Editing a Minibinder Against a NUDIX Domain-Containing Protein

The target is a NUDIX domain-containing protein from Actinomycetes.

Target sequence: MPAVHMTASVYLFAEVEHEWRIGLIEHPRLGGCMIPGGHVEDEMPSDAAVRETIEETGRTPRLLPPPGIAIPERYPHPLVNSPWWIVRMPVKPDRYLPTQHIHEDHQYVAIADHPDQETHVAEHPFQWATVGDLPKLSVPAGTLVVAHTLFDLLQAQGVDALTRHRAPVPRLPTPHPWPA

Starting binder sequence: GDEEIKRLNDEIDEIFAAARRTVRQINGALVEFVHKNIGGEEADRLYAEIISEENKAISTLDDIQDDLHEAVRKLA

Predicted starting complex, target first:
């Protein structure tokens, strides 16, 4: 069985000039534009998603929970952001392994609430692309299929509709006295 | 010398980056066409085909690029 490495990727959206846009980084060597992402290190995949997005774009992402049933308000444990999808992709030998292997990619959807605020100078050229820009930007086809679906959802339902079934569950201020 | 080898490798890299951009731009236009004009099961089938063919094309370009770098390496 080929080795499996865990990665995280982020479909990052923002409203810029009253229009939804997706954040893409330019990767000149690959000849295309890509969503932010990278390997999961000694961390949760959701933490890697946030870290990689900040590192690559300078923007702070707010991860959106995927559609689903809200956890009851009295549930005593903190909720961790789930990916919207987990996919497995075969990859060529790279600097991590000299053999073909698999990336198990945890894919998140996120909002940049402050799209014009850069926490630092990004490593790669970054842009906010409209849905109309996408065919001109050399984005991988698989990414485009998902991006079009997400643009449709955002334009039809808005961000609030997408997150209302995942309203944050209040934490109890002190753990229950278990087993007391 | 080392400067000429670097220049050749940079030129190869630029040519192949342009080739990959072209493949993705064509497929991007196809994805948009399918998304706007075709739906349901047929669109899903076409997306899978477009993605599979793009991956094959990119892999072929990568292999040729590697072969060219090897050929340049032998000039040193």
């Amino acid at each position: 069985m080929p080795a499996v490495h865990m990665t995280a990727s982020v479909y990052l959206f923002a409203e810029v000039e009253h229009e939804w846009r997706i954040g893409l980084i330019e990767h000149p060597r690959l000849g295309g534009c890509m969503i932010p992402g990278g390997h999961v290190e000694d961390e949760m995949p959701s933490d890697a998603a946030v870290r990689e997005t900040i590192e690559e774009t300078g923007r702070t992402p707010r991860l959106l929970p995927p559609p689903g049933i809200a956890i009851p308000e009295r549930y005593p444990h903190p909720l961790v952001n789930s990916p919207w999808w987990i996919v497995r992709m075969p990859v060529k030998p790279d600097r991590y392994l000299p053999t073909q292997h698999i990336h198990e990619d945890h894919q998140y959807v996120a909002i940049a609430d402050h799209p014009d605020q850069e926490t630092h100078v990004a490593e790669h050229p970054f842009q906010w692309a409209t849905v109309g820009d996408l065919p001109k930007l050399s984005v991988p086809a698989g990414t485009l299929v998902v991006a079009h679906t997400l643009f449709d959802l955002l334009q039809a339902q808005g961000v609030d509709a997408l997150t209302r079934h995942r309203a944050p569950v209040p934490r109890l201020p002190t753990p229950h006295p278990w087993p007391a | 010398g080392d400067e000429e080898i670097k220049r050749l490798n940079d030129e190869i890299d630029e040519i192949f980056a342009a080739a990959r951009r072209t493949v993705r731009q064509i497929n991007g236009a196809l994805v948009e066409f399918v998304h706007k004009n075709i739906g349901g099961e047929e669109a899903d089938r076409l997306y899978a085909e477009i993605i599979s063919e793009e991956n094959k094309a990119i892999s072929t370009l990568d292999d040729i690029q590697d072969d060219l770098h090897e050929a340049v390496r032998k000039l040193a």

Every statement about binding here comes from a prediction of the interface, so structures and outcomes alike are computed, not measured.

1. The first edit, His35Arg, changes a residue in binder helix 1 that lies against target His148 and hydrogen-bonds to target Asp152. Predicted affinity is higher, and the variant becomes the running best. Arg35 keeps only the His148 contact, and binder Gln25 loses its bond to the target Lys136 backbone. These contacts do not explain the gain, though a positive charge near Asp152 may help.

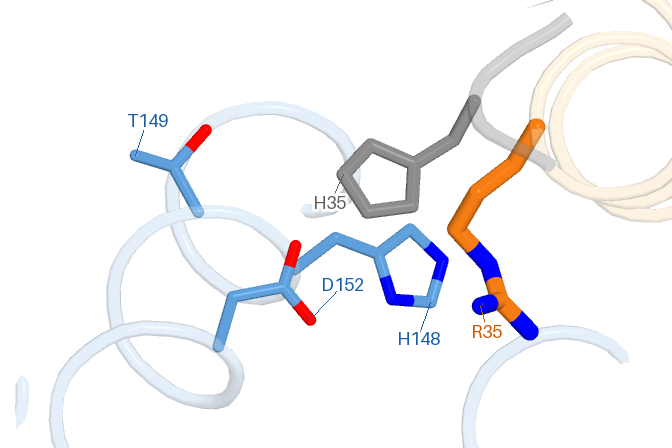
His35Arg near target His148, Thr149 and Asp152, with the old side chain gray, the new one orange and target residues blue. These views use one predicted model apiece and draw its polar contacts as dashes; a bond that most other predictions lack is treated as absent in the text.

2. Glu32Asp shortens a helix 1 side chain that rests on target Pro135. Predicted affinity is essentially unchanged, so the running best stays. Asp32 still meets the proline, which suggests that either length serves, although binder Gln25 loses its hydrogen bond to target Ser138.

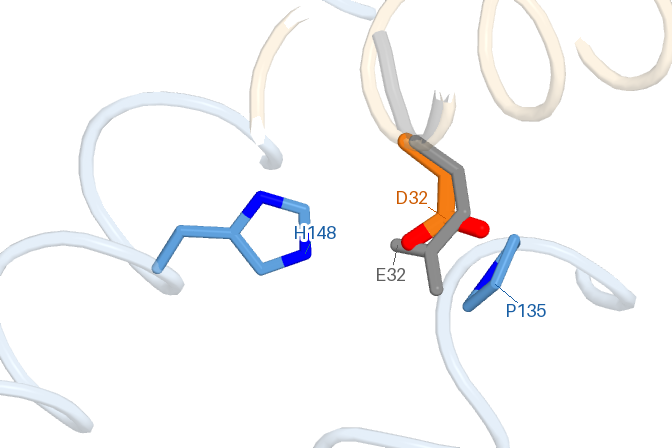
Glu32Asp with target Pro135 and His148.

3. Arg20Asp reverses the charge of a helix 1 residue that hydrogen-bonds to the backbone of target Arg29. The edit is expected to reduce affinity sharply and is dropped. Asp20 only grazes the target, binder Ala17 loses contact with Arg29, and binder Asp63 loses its salt bridge to target Lys92. Aspartate probably lacks both the reach and the hydrogen-bond donors that this loop favors.

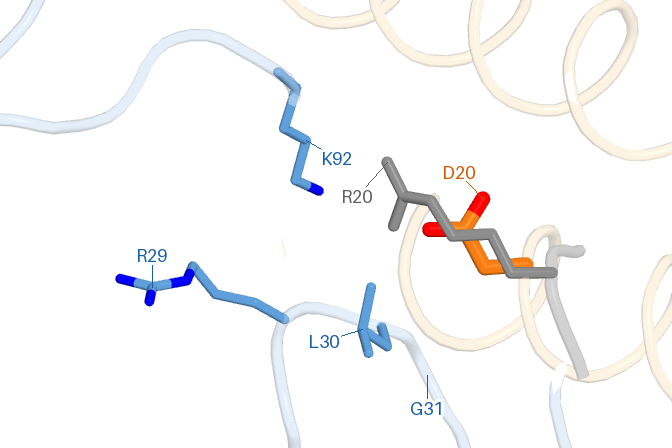
Arg20Asp with target Arg29, Leu30, Gly31 and Lys92.

4. Arg35Glu puts an acid where the binder's arginine touches target His148. Predicted affinity is much lower, and Arg35 stays. The variant cannot be placed reliably on the target, but repulsion from target Asp152 is a plausible cause.

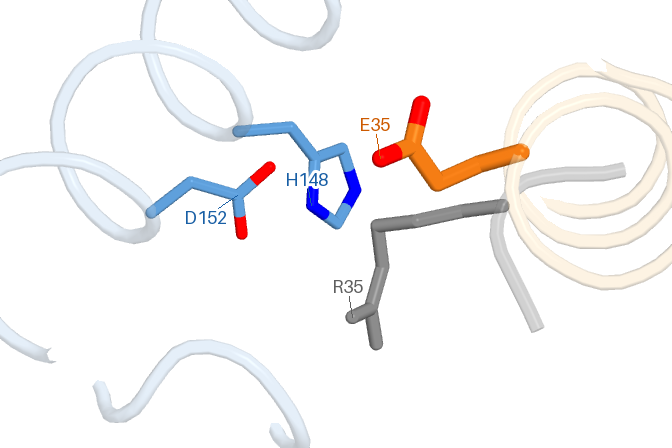
Arg35Glu with target His148 and Asp152.

5. In helix 2, Asp62Glu lengthens a side chain that just brushes target Lys92. Little change in affinity is predicted, and the edit is not kept. Glu62 makes fuller contact with the lysine, but touching so flexible a side chain may be worth little.

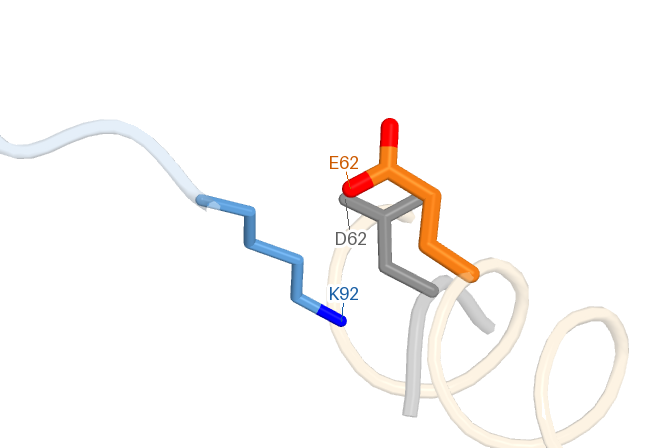
Asp62Glu beside target Lys92.

6. This step pairs Arg35Gly, at the contact with target His148, with Ile51Asn, where helix 2 sits against target Ala141 and Gly142. Together they are expected to reduce affinity greatly, and neither is kept. No dependable model of the complex emerges. Losing the arginine side chain or putting an amide at a close nonpolar contact could each be responsible.

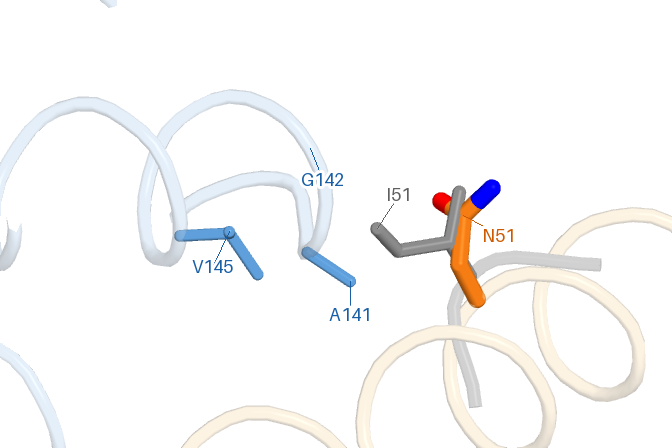
Ile51Asn with target Ala141, Gly142 and Val145.

7. Four edits come together: Gln25Thr, Val31Leu and Glu32Arg in helix 1, and Glu54Tyr in helix 2. On the target, Gln25 bonds to Ser138, Val31 touches Leu144 and Val145, Glu32 meets Pro135, and Glu54 touches Pro140 and bonds to the Ala141 backbone. Predicted affinity falls steeply, and all four are discarded. The binder's placement is uncertain. Crowding or lost hydrogen bonds may contribute, but no single edit can be blamed.

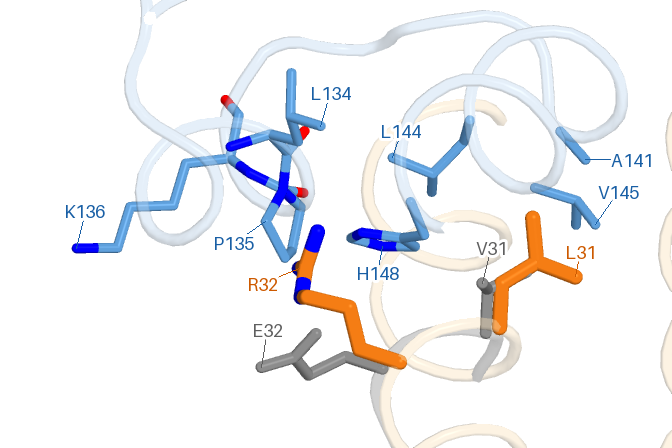
Val31Leu and Glu32Arg, laid onto the earlier design's pose, near target Pro135, Leu144, Val145 and His148.

8. Arg24Gln alters a helix 1 residue that bonds to the backbone of target Leu30 and Gly31 and touches target Ser138 and Pro140. Predicted affinity is lower, so the running best stands. Gln24 lies along target Ser138, Val139 and Pro140 but makes neither bond, and binder Ala17, Arg20 and Val31 also lose contacts. Glutamine seems too small to span both stretches of the target.

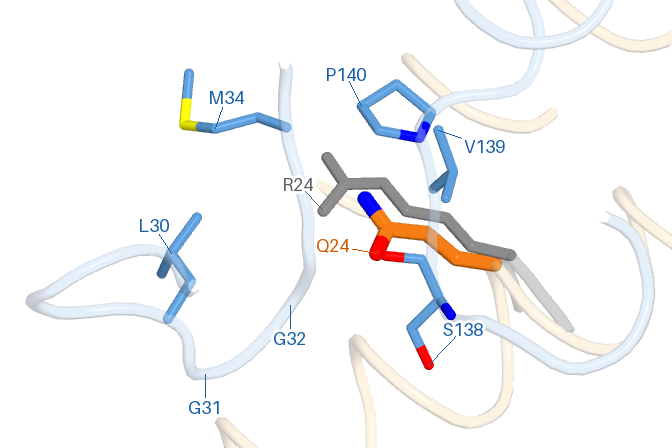
Arg24Gln with target Leu30, Gly31, Ser138, Val139 and Pro140.

9. Tyr47Trp enlarges the helix 2 ring that leans on target Val145. Predicted affinity is about the same, and the edit is set aside. Trp47 touches the same valine, while binder Arg21 and Gln25 lose hydrogen bonds to target Ser138. The larger ring apparently finds nothing more to cover.

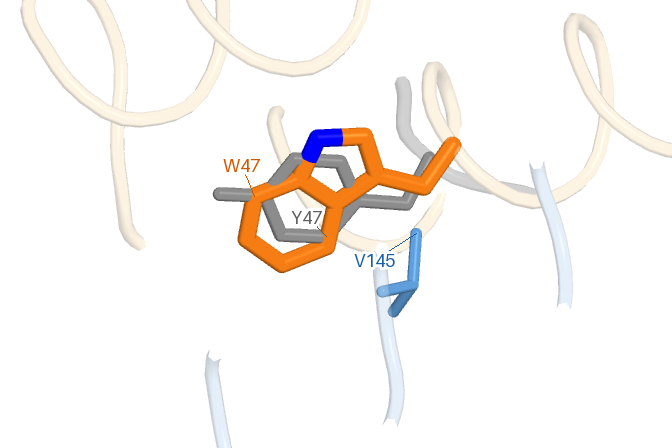
Tyr47Trp beside target Val145.

10. Arg20His and Glu32Tyr replace the residues that bond to the target Arg29 backbone and touch target Pro135, respectively. The pair is expected to reduce affinity and is not carried forward. His20 trades the bond for contact with target Gly31, and Tyr32 stays on Pro135. Binder Arg35 gains a salt bridge to target Asp152, while binder Val31 leaves target Leu144. Step 3 points toward the loss of Arg20 as the cause, though Tyr32 may share in it.

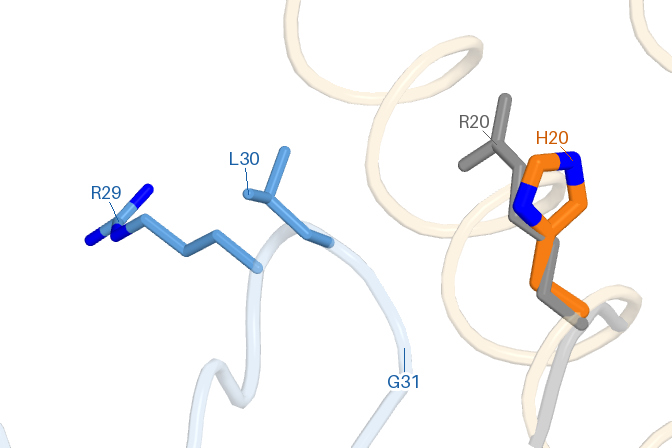
Arg20His with target Arg29, Leu30 and Gly31.

11. Ala29Gly removes a methyl group from a helix 1 position with no lasting target contact. The edit is expected to enhance affinity and joins the running best. Gly29 only skims target Pro135, too little to explain the result. A small adjustment of the helix is one possibility.

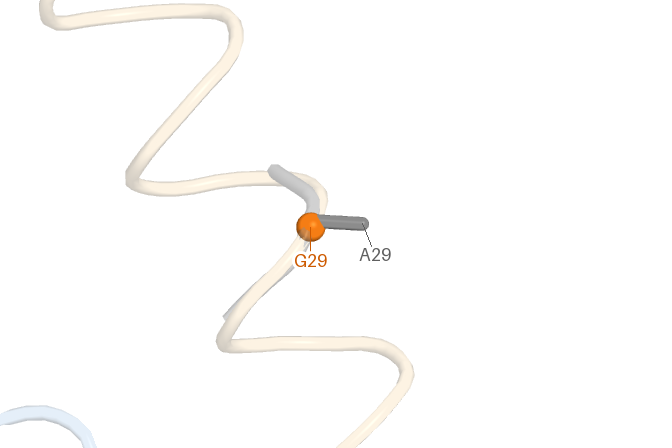
Ala29Gly, with no target residue close enough to be drawn.

12. Next door, Gly28Ala adds a methyl group where the binder lightly touches target Pro135 and Leu144. Predicted affinity holds level, and Gly28 stays. Ala28 settles against Pro135 while binder Val31 loses contact with target Val145, so the two effects may cancel.

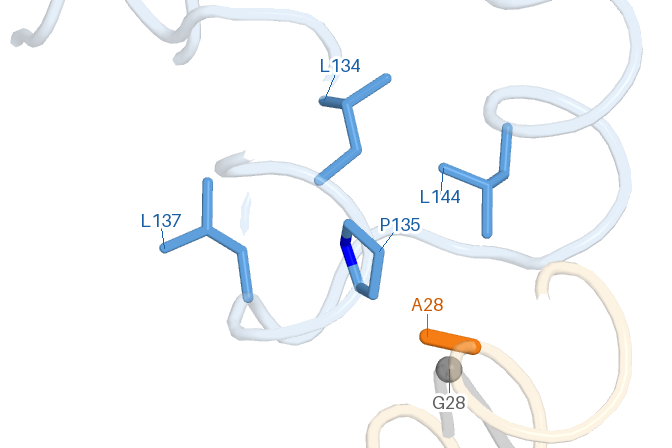
Gly28Ala with target Leu134, Pro135, Leu137 and Leu144.

13. Arg24Tyr is combined with Asp62Asn. In the running best, Arg24 links the backbone of target Leu30 and Gly31 to target Ser138 and Pro140, and Asp62 touches target Lys92 and bonds to it through its backbone. Predicted affinity is higher, and both edits are carried forward. Tyr24 gives up the arginine's bonds but covers target Gly31, Gly32, Met34, Ser138, Val139 and Pro140. Asn62 makes no stable contact, and binder Arg21 loses its backbone bond to Gly31. The ring's broad packing across both stretches is the likelier cause, although neither edit is tested alone.

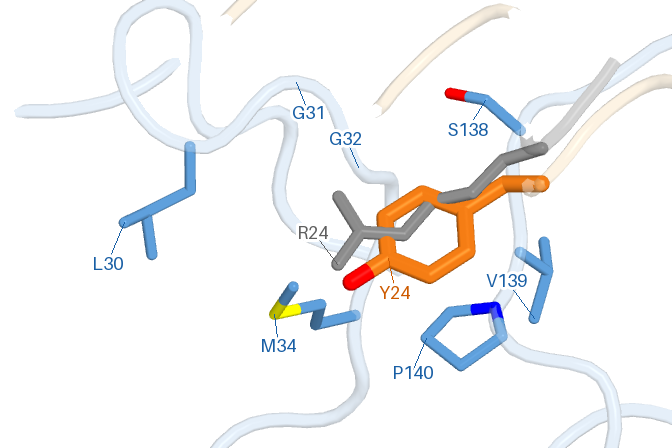
Arg24Tyr with target Gly31, Gly32, Met34, Ser138, Val139 and Pro140.

14. Tyr47Phe removes the hydroxyl from the binder ring beside target Val145. No clear change in affinity is expected, and the running best is retained. Phe47 keeps the contact, which suggests that the hydroxyl contributes little.

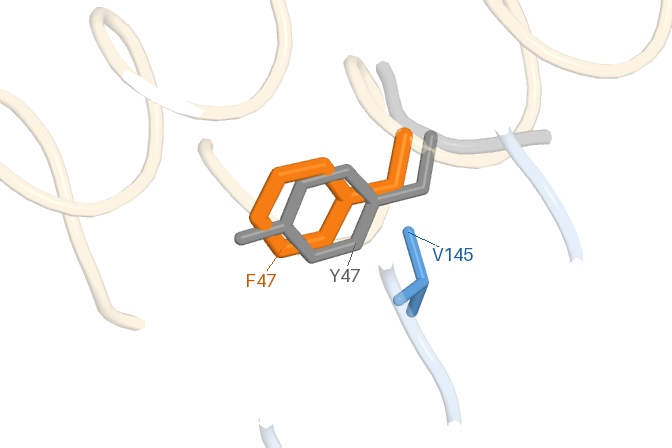
Tyr47Phe beside target Val145.

15. This step combines Gln25Met and Leu30Lys in helix 1 with Tyr47Phe and Asn62Asp in helix 2. Gln25 touches target Ser138 and Tyr47 touches target Val145, while binder Leu30 and Asn62 have no regular partner on the target. The set is expected to enhance affinity and becomes the running best. Met25 extends along target Lys136, Leu137 and Ser138, Asp62 regains target Lys92, Phe47 stays on Val145, and Lys30 remains unengaged. Binder Glu32 gains a hydrogen bond to target His148, and binder Arg20 loses one to the target Leu30 backbone. Since Tyr47Phe alone is neutral, methionine's wider packing or the restored acid may account for the gain, but neither is isolated.

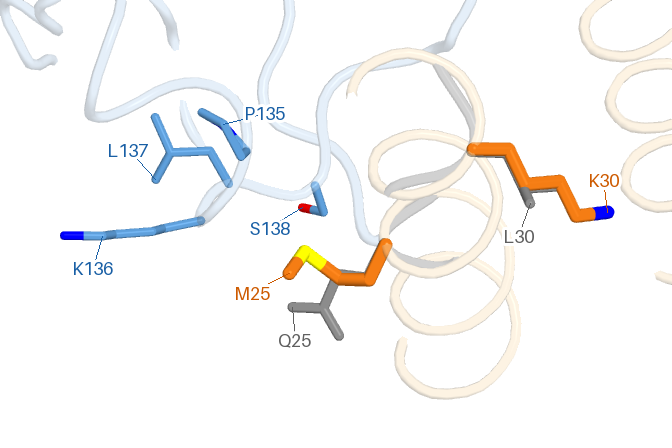
Gln25Met and Leu30Lys with target Pro135, Lys136, Leu137 and Ser138.

16. Glu41Trp places a large aromatic group at a helix 2 position with no persistent target contact. Predicted affinity is far lower, and the edit is dropped. Trp41 finds no steady partner either, yet the binder shifts: its Tyr24 leaves target Gly31, and its Glu32 loses the bond to target His148. The added bulk or lost charge may act indirectly on how the binder sits.

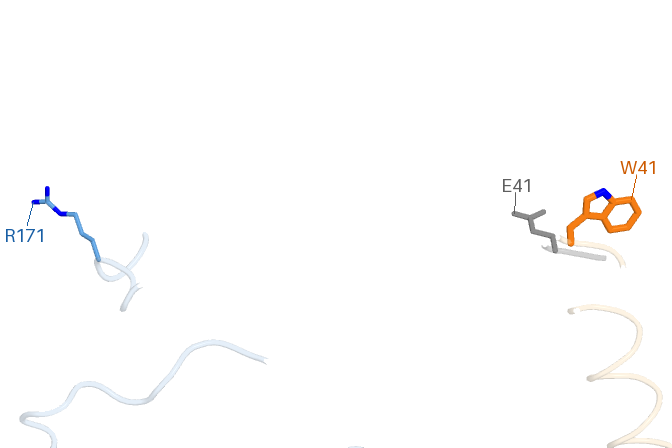
Glu41Trp with target Arg171.

17. Arg21Thr, Met25Leu, Glu54Tyr and Asp63Trp alter both helices. On the target, Arg21 touches Gly31 and Ser138, Met25 lies along Lys136 to Ser138, Glu54 bonds to the Ala141 backbone, and Asp63 forms a salt bridge with Lys92. A large loss of affinity is predicted, and none is kept. The complex cannot be modelled with confidence. Glu54Tyr also appears in step 7, which makes it a suspect without proving it the cause.

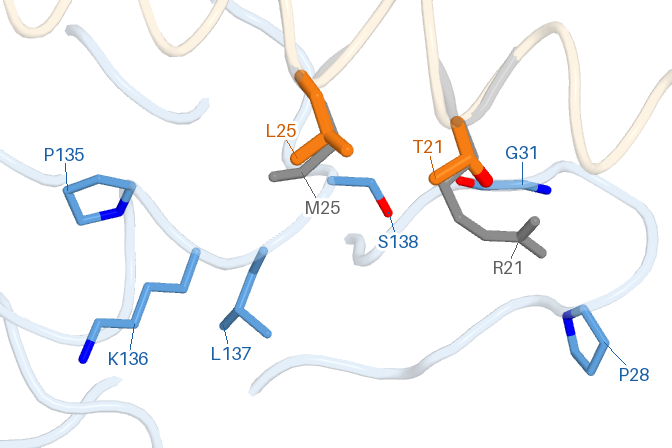
Met25Leu and Arg21Thr, laid onto the earlier design's pose, near target Gly31, Lys136, Leu137 and Ser138.

The best design overall is that of step 15, which differs from the start by Arg24Tyr, Gln25Met, Ala29Gly, Leu30Lys, His35Arg and Tyr47Phe. Its predicted affinity is far higher than that of the starting design, and its interface is modelled with confidence.

Final binder sequence: GDEEIKRLNDEIDEIFAAARRTVYMINGGKVEFVRKNIGGEEADRLFAEIISEENKAISTLDDIQDDLHEAVRKLA

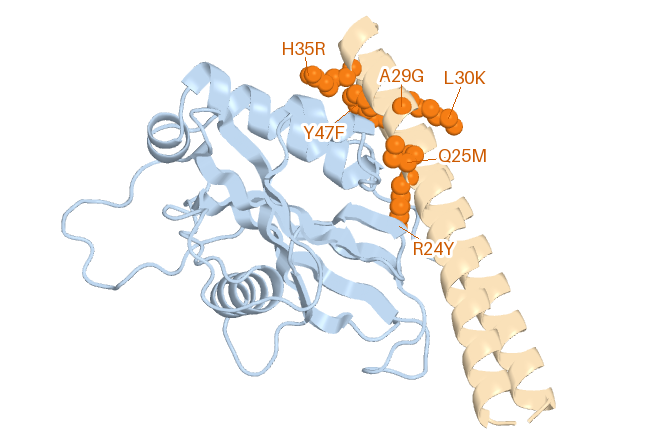
The final complex, with the target pale blue, the binder pale orange and side chains that differ from the start as orange spheres.

The predictions favor a binder whose first helix spans the target's Arg29 to Met34 and Pro135 to Pro140 stretches. Binder position 24 suits a side chain large enough to reach both, such as tyrosine, with methionine beside it at 25. Arginine is favored at 20, against the target loop, and at 35, by target His148 and Asp152. Glycine is favored at 29 for reasons that remain unclear.

The target helix from Ala141 to Val145 is met by nonpolar binder residues: Val31, Ile51 and an aromatic ring at 47, where the three tried perform alike. The best model also keeps binder Glu54 at the target Ala141 backbone, and acids at 62 and 63 by target Lys92. The predictions argue against acids at binder positions 20 or 35, glutamine at 24 and tryptophan at 41. Histidine at 20, asparagine at 51 and tyrosine at 54 also call for caution, although each is seen only alongside other edits.